# Designing a minibinder against CutA

How can a small helical protein hold a surface that mixes charges, aromatic rings and exposed backbone? Charged and polar groups need partners to replace the water they lose, while nonpolar groups need a close fit. This site on CutA, a divalent-cation tolerance protein from Desulfomicrobiaceae, poses both problems to a 73-residue binder. All structures and binding outcomes here come from computation, and none has been measured.

Target sequence: MAAHVILYVTVPDEATAKTVGRALLENREAACVNILPGMRSMYWWEDAIEEAQEVVLVVKTCRHVVEAARQRIVAMHPYAVPCVIGWDMHYGHPPFLEWLEDQCAAAHQG

Starting binder: GVVLTPAEEEALESPVGRRMRPGLARLRRLLRRLKENPDDADAPETREIAEALIPALSRFFPSIVAAILEEYQ

The two are predicted to dock like this:
Amino acid sequence: MAAHVILYVTVPDEATAKTVGRALLENREAACVNILPGMRSMYWWEDAIEEAQEVVLVVKTCRHVVEAARQRIVAMHPYAVPCVIGWDMHYGHPPFLEWLEDQCAAAHQG
Amino acid sequence: GVVLTPAEEEALESPVGRRMRPGLARLRRLLRRLKENPDDADAPETREIAEALIPALSRFFPSIVAAILEEYQ
């Protein structure tokens, strides 16, 4: 399993993305987040395909804190079953990966 | 009870709003726990979660959230 992880999170609006993203950063459960507005979701809801405007929150984090990050995202998310999925970073620019690890080092108040 | 604005009635039936409806019930439960158990070990975390949910839900359901907050003040 890779030491660096990307989480892909969908949220109802940009303000929610900012609230969740800030909490992750403050708790050192992410090194940085990207907030991508203008996303359009399509999915089955009962007997119809629904379409909605949502926002993507991309979370760049480390293996040792990713479960804490997932739990915080879910706890703060207004949906009952939010989309929180992730994949391993198999490579990256080495100084950026080092910086990422430094940001996720040790919980706040250590 | 709560008198909904036309915008809130529309929001409740929107695709995003339907996914947020359970969040209203969850907010109510969190606030009830804080009122009944203000000194619990997990109260700071419970308060943090409620403080995140309030603005998110209020942007779609301001009258409903206001009524919930008044109930547990």
């Amino acid at each position: 399993m890779a030491a660096h992880v990307i989480l892909y999170v969908t949220v109802p609006d940009e303000a929610t993305a900012k609230t969740v993203g800030r909490a992750l950063l403050e708790n050192r459960e992410a090194a940085c987040v990207n907030i991508l507005p203008g996303m359009r979701s399509m999915y089955w809801w009962e007997d119809a395909i629904e379409e909605a405007q949502e926002v993507v929150l991309v979370v760049k984090t480390c293996r040792h804190v990713v479960e804490a990050a997932r739990q915080r995202i879910v706890a703060m998310h207004p949906y009952a079953v939010p989309c929180v999925i992730g994949w391993d970073m198999h490579y990256g620019h080495p100084p950026f990966l080092e910086w990422l690890e430094d940001q996720c080092a040790a919980a706040h108040q250590g | 009870g709560v008198v909904l604005t036309p915008a809130e009635e529309e929001a409740l039936e929107s695709p995003v709003g339907r996914r947020m409806r359970p969040g209203l019930a969850r907010l109510r439960r969190l606030l009830r726990r804080l009122k009944e158990n203000p000194d619990d070990a997990d109260a700071p975390e419970t308060r943090e979660i409620a403080e995140a949910l309030i603005p998110a839900l209020s942007r779609f359901f301001p009258s409903i959230v206001a009524a919930i907050l008044e109930e547990y003040q």

Each variant is built on the best design so far and compared with it. Mutations are always in the binder.

## Helix 3 and the target's Asp13

Is leucine in place of Arg59 predicted to enhance affinity, leave it alone or harm it? Harm it. From helix 3, arginine forms a salt bridge with the target's Asp13, lies against Ala15 and hydrogen-bonds to Thr16. Leucine touches only Asp13 and cannot pair with its charge.

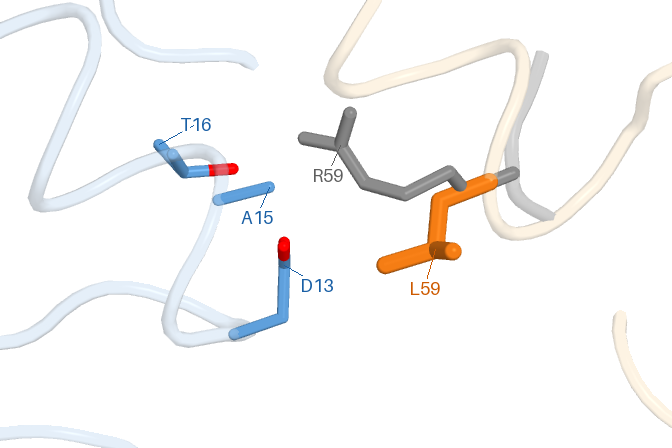
Leucine in place of Arg59 near the target's Asp13, Ala15 and Thr16, with the old side chain gray, the new one orange and target residues blue. Throughout, dashed lines are the polar contacts of just the one model drawn; the text counts only contacts that most of the models share.

Would you expect phenylalanine in place of Arg59 to help the binder engage? No, predicted engagement falls sharply. The ring only grazes the target's Asp13 and replaces neither polar bond, so bulk seems no substitute for them.

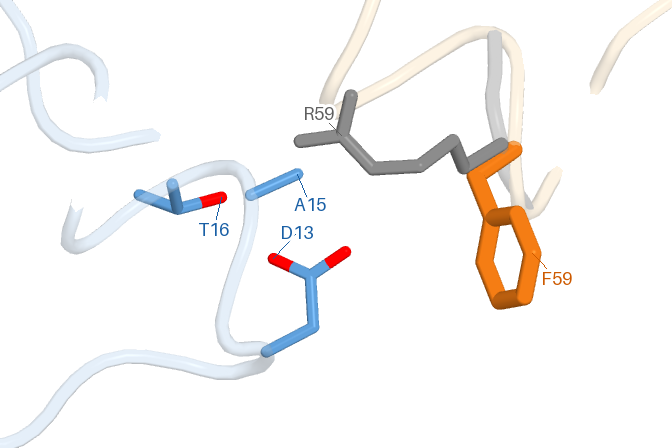
Phenylalanine in place of Arg59, with the target's Asp13, Ala15 and Thr16.

If we introduce glutamine in place of Arg59, should the binder improve? No, expect a large decline. Glutamine is polar but shorter and uncharged, and it hardly reaches the target's Asp13. All these replacements suggest that the position needs arginine's reach and charge, and Arg59 stays.

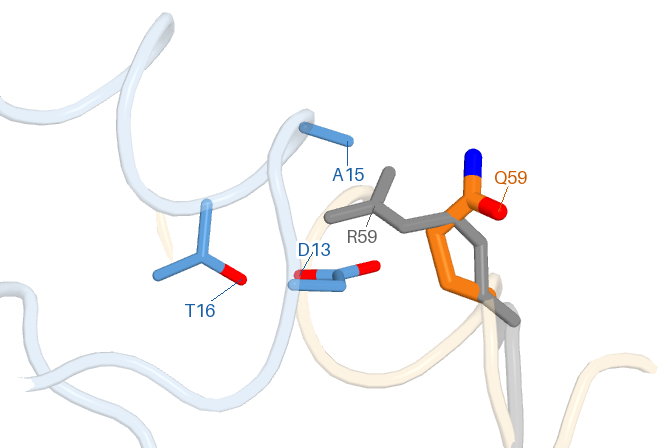
Glutamine in place of Arg59, with the target's Asp13, Ala15 and Thr16.

## Around the target's His77–Ala80 loop

Is the variant with aspartate in place of Pro22 worth synthesizing for tighter binding? No, it is predicted to bind worse. Both residues meet the target's Ala80 from helix 2, but a carboxylate is probably a poorer neighbor for a methyl group than proline's nonpolar ring is.

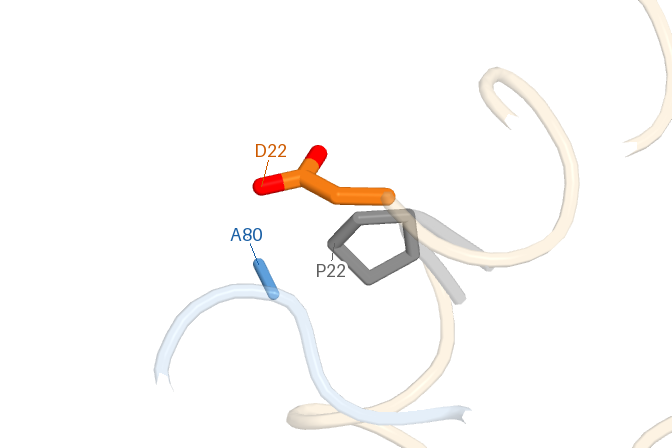
Aspartate in place of Pro22, with the target's Ala80.

How would you classify the joint effect of valine in place of Arg18, aspartate in place of Glu48 and lysine in place of Leu53? Strongly detrimental to predicted affinity. On helix 2, Val18 still touches the target's Trp45 but loses the salt bridge to Glu50. On helix 3, the shorter Asp48 loses the bridge to the target's Arg72, and Lys53 trades contact with Pro78 for hydrogen bonds to the Val74 and His77 backbone. The lost charge pairs may matter, but no single mutation can be blamed.

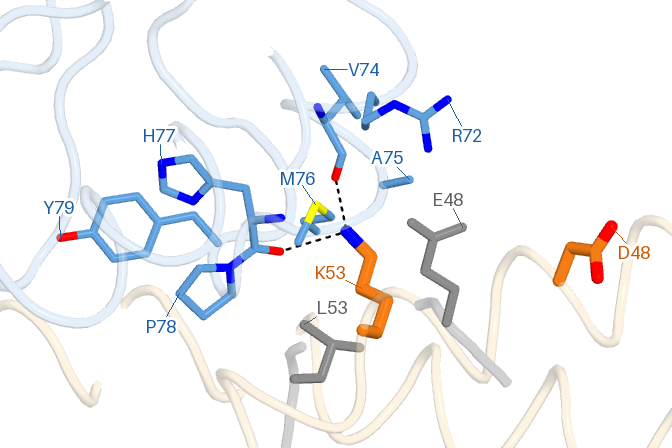
Lysine in place of Leu53 and aspartate in place of Glu48, with the target's Arg72 and Val74 through Tyr79.

Would you expect alanine in place of Pro55 to help engagement? Yes, it is predicted to help, and the mutation is carried forward. Neither residue makes steady contact with the target, so contacts do not explain the gain. Alanine may suit helix 3 better, since proline lacks the backbone NH that helical hydrogen bonding uses.

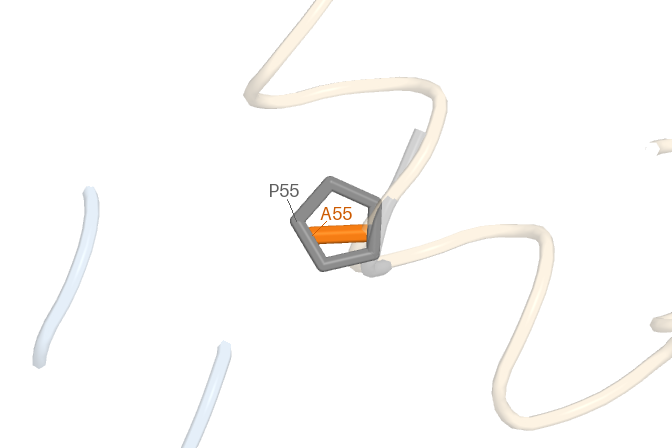
Alanine in place of Pro55, with no target residue close enough to draw.

If we introduce phenylalanine in place of Met20, leucine in place of Ile49 and histidine in place of Leu53, should the binder improve? No, expect a steep decline, with no reliable bound arrangement. Beforehand, Met20 on helix 2 nestles against the target's Pro12, Pro78 and Tyr79, Ile49 on helix 3 meets Ala75, and Leu53 skims the stretch from Ala75 to Pro78. A rigid ring may fit worse than flexible methionine, but the effects cannot be separated.

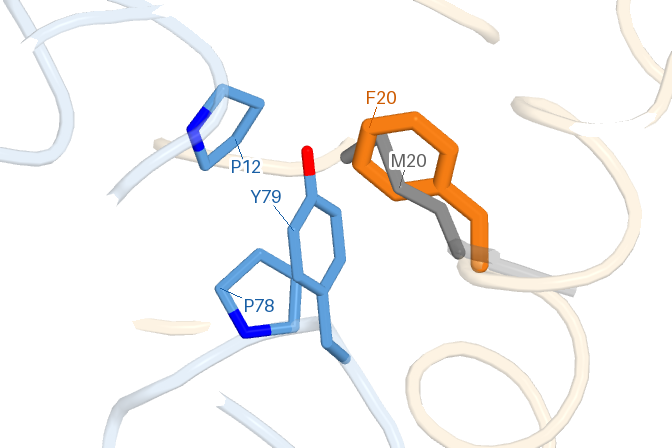
Phenylalanine in place of Met20, with the target's Pro12, Pro78 and Tyr79.

## Helix 2 and the target's strands

Is a variant with isoleucine in place of Arg19, methionine in place of Ile49 and asparagine in place of Arg59 worth making? No, it is predicted to bind far worse, and its placement on the target is uncertain. Arg19 normally lies against the target's Tyr43, Trp45 and Tyr79 and pairs with Glu54. Removing it along with Arg59, the partner of the target's Asp13, is a plausible cause, though the change beside Ala75 may contribute.

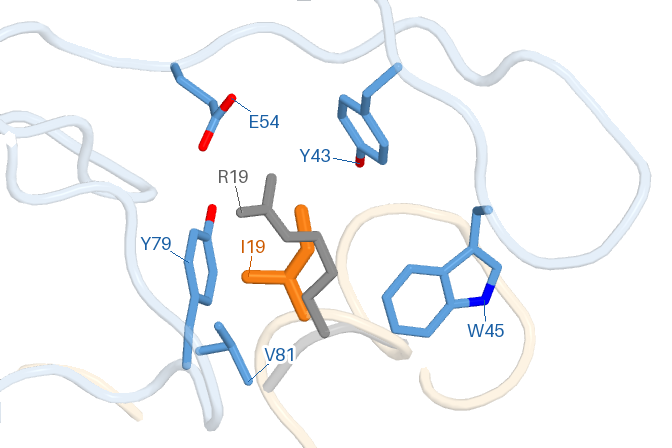
Isoleucine in place of Arg19, laid onto the earlier design's pose, with the target's Tyr43, Trp45, Glu54, Tyr79 and Val81.

Is glutamate in place of Pro15 enhancing, neutral or detrimental for predicted affinity? Severely detrimental. Proline rests against the target's Glu50. Glutamate touches both Glu50 and Glu51, but it brings its negative charge close to that of Glu50, and repulsion likely outweighs the added contact.

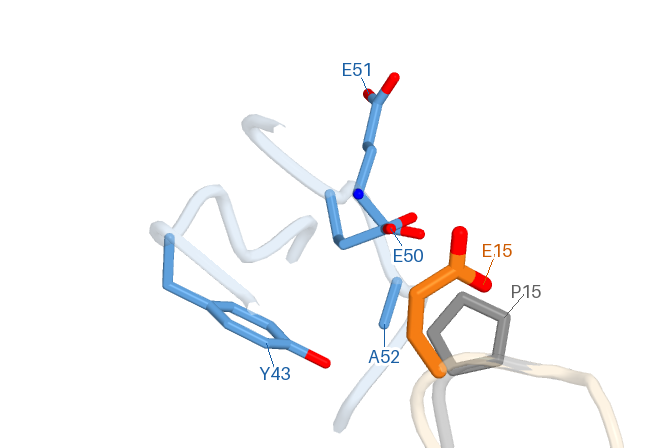
Glutamate in place of Pro15, with the target's Tyr43, Glu50, Glu51 and Ala52.

Would you expect histidine in place of Arg19 to aid engagement? No, it is predicted to hinder it greatly. Histidine still meets the target's Trp45 and Tyr79 but loses Tyr43 and the Glu54 salt bridge. Being shorter and mostly neutral, it apparently cannot serve both the rings and the acid.

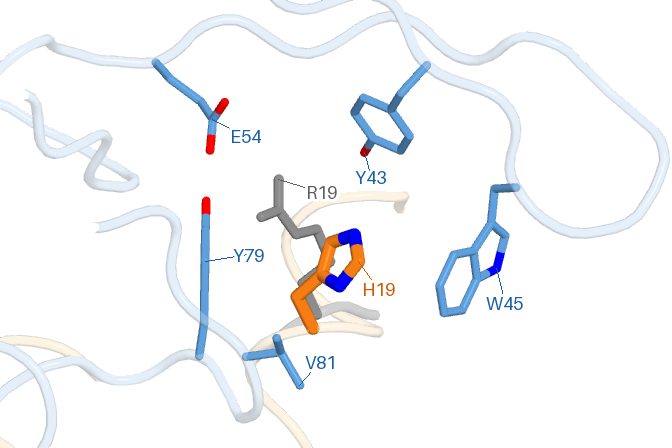
Histidine in place of Arg19, with the target's Tyr43, Trp45, Glu54, Tyr79 and Val81.

## The target's backbone from Ala75 onward

If we introduce histidine in place of Arg26, glutamine in place of Glu45 and arginine in place of Ala56, should we expect improvement? No, predicted binding drops sharply. His26, on helix 2, loses arginine's hydrogen bonds to the target's Ala75 and His77 backbone. On helix 3, position 45 has no steady contact either way, while Arg56 leaves the target's Pro78 to lie along Ala75 through His77 and bond to the His77 backbone. The binder's Ile49 and Ala52 lose their contacts, so the larger residue may displace this helix, though no variant tests it alone.

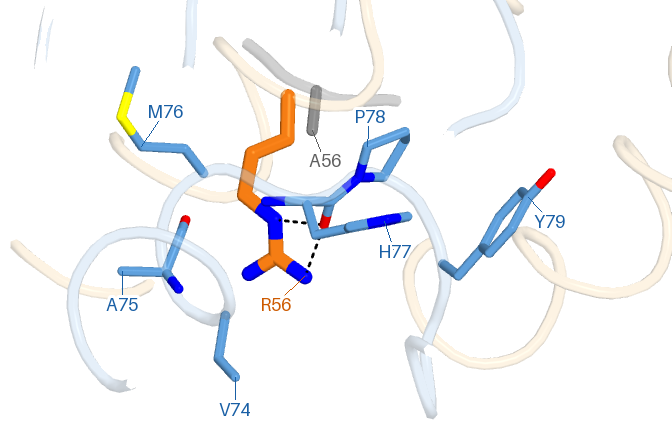
Arginine in place of Ala56, with the old binder laid onto the new pose and the target's Val74 through Tyr79.

Is the variant with asparagine in place of Gly23 worth synthesizing? Yes, it is predicted to bind better and becomes the best design so far. Glycine, on helix 2, only brushes the target's Pro78. Asparagine hydrogen-bonds to the backbone of His77, Pro78 and Tyr79 and fits against Pro78 and Ala80. Its amide, both donor and acceptor, seems well matched to this loop. Nearby, the binder's Arg19 gains a backbone bond to Ala80 but leaves Tyr43, and Arg26 gives up its bond to His77.

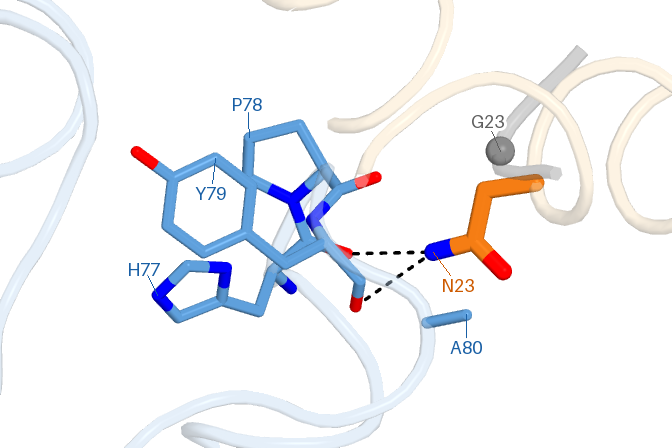
Asparagine in place of Gly23, with the target's His77, Pro78, Tyr79 and Ala80.

## The flanks near the target's Pro12 and Arg72

How would you classify isoleucine in place of Val16? Neutral for predicted affinity, so valine stays. From helix 2, valine touches the target's Tyr79, and isoleucine's extra carbon also reaches Ala52 and Glu54. More contact does not necessarily bring a gain.

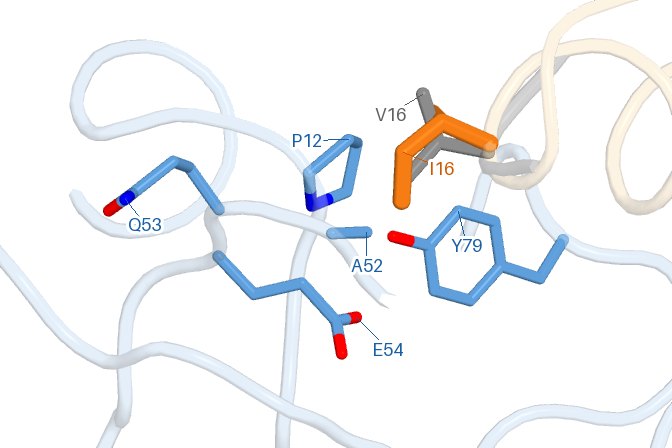
Isoleucine in place of Val16, with the target's Pro12, Ala52, Gln53, Glu54 and Tyr79.

Would you expect leucine in place of Glu48 to help engagement? No, predicted engagement is about the same, and the mutation is not kept. In this design Glu48 makes only marginal contact with the target's Arg72, and leucine makes no steady contact, so there is probably little to lose.

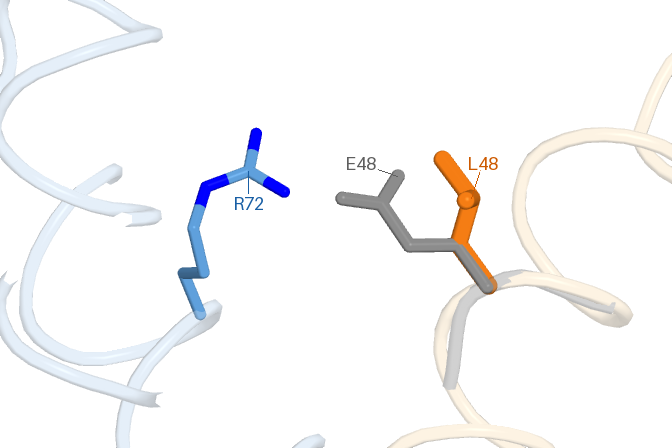
Leucine in place of Glu48, with the target's Arg72.

If we introduce tryptophan in place of Leu12, isoleucine in place of Val16 and proline in place of Ala41, should the binder improve? Yes, improvement is expected, and all three are carried forward. Ile16 now reaches the target's Pro12 and Ala52 as well as Tyr79. Positions 12, in helix 1, and 41, in a loop, have no steady target contact before or after. Since Ile16 alone is neutral, the other mutations may act through the binder's fold, but contacts cannot assign the credit.

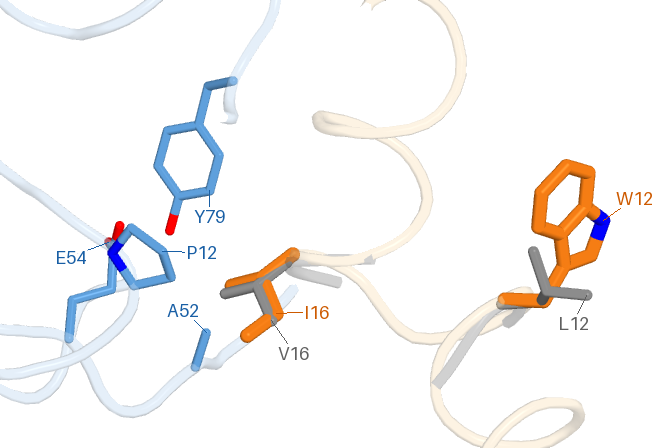
Isoleucine in place of Val16 and tryptophan in place of Leu12, with the target's Pro12, Ala52, Glu54 and Tyr79.

Is a variant with glutamine in place of Pro15, phenylalanine in place of Arg26 and methionine in place of Phe60 worth making? No, predicted binding is much worse, and no dependable complex emerges. The mutations remove the proline beside the target's Glu50, the arginine bonded to the Ala75 backbone and the helix 3 ring resting on Pro12 and Asp13. Phenylalanine's side chain cannot replace that hydrogen bond, but any of the changes could be responsible.

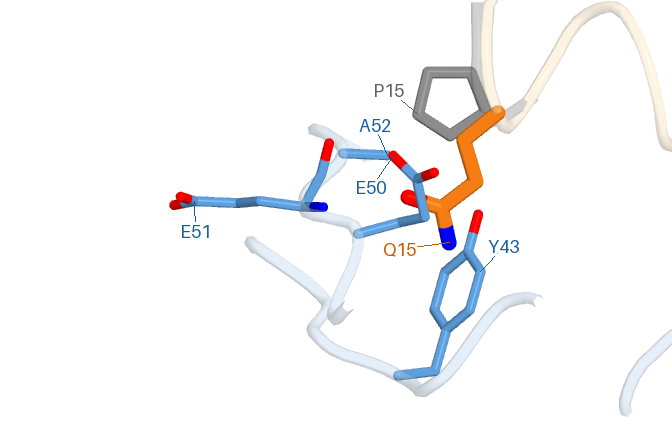
Glutamine in place of Pro15, laid onto the earlier design's pose, with the target's Tyr43, Glu50, Glu51 and Ala52.

What is the combined effect on predicted affinity of valine in place of Ile16, arginine in place of Glu45 and isoleucine in place of Phe60? Detrimental. Val16 retains only the target's Tyr79, and Ile60 loses hold of Pro12 and Asp13. Glu45, which pairs with the target's Arg72 in the best design so far, gives way to a like charge, although the binder's Glu48 takes up the bridge. Thinner contact and repulsion may both contribute.

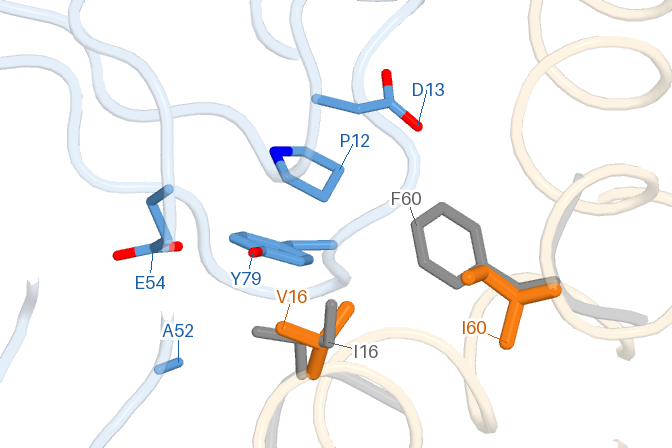
Valine in place of Ile16 and isoleucine in place of Phe60, with the target's Pro12, Asp13, Ala52, Glu54 and Tyr79.

## What this target wants

The best design overall carries Trp12, Ile16, Asn23, Pro41 and Ala55. It is predicted to bind far better than the starting binder, with a confidently modelled interface.

Final binder: GVVLTPAEEEAWESPIGRRMRPNLARLRRLLRRLKENPDDPDAPETREIAEALIAALSRFFPSIVAAILEEYQ

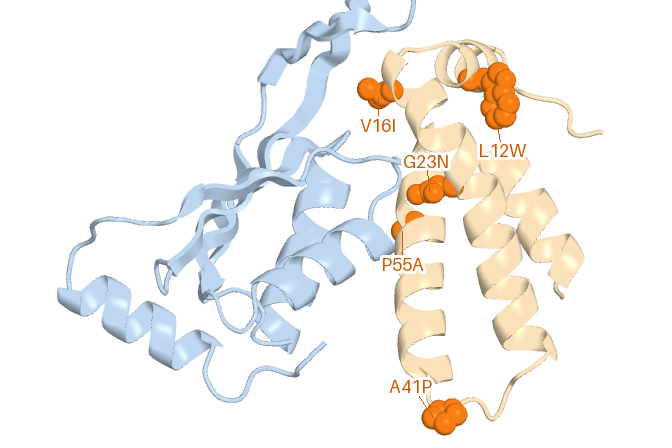
The final complex, with the target pale blue, the binder pale orange and side chains that differ from the start as orange spheres.

The predictions favor long, positive side chains at binder positions 19 and 59, facing the target's Glu54 and Asp13, and asparagine at 23 to bond with the loop backbone. They also favor nonpolar proline at 15 and 22, and alanine over proline at 55.

Other preferences are less certain because the mutations come in groups. The best design uses Arg18 against the target's Glu50, Arg26 against the Ala75 backbone and Glu45 against Arg72. Its Ile16, Met20 and Phe60 gather around the target's Pro12, while Ile49, Ala52, Ala56 and Leu57 cover Ala75, Met76 and Pro78.

The predictions argue against acids at binder positions 15 and 22, against shorter or uncharged replacements for Arg19 and Arg59, and, more tentatively, against a positive charge at 45 or a bulky residue at 56.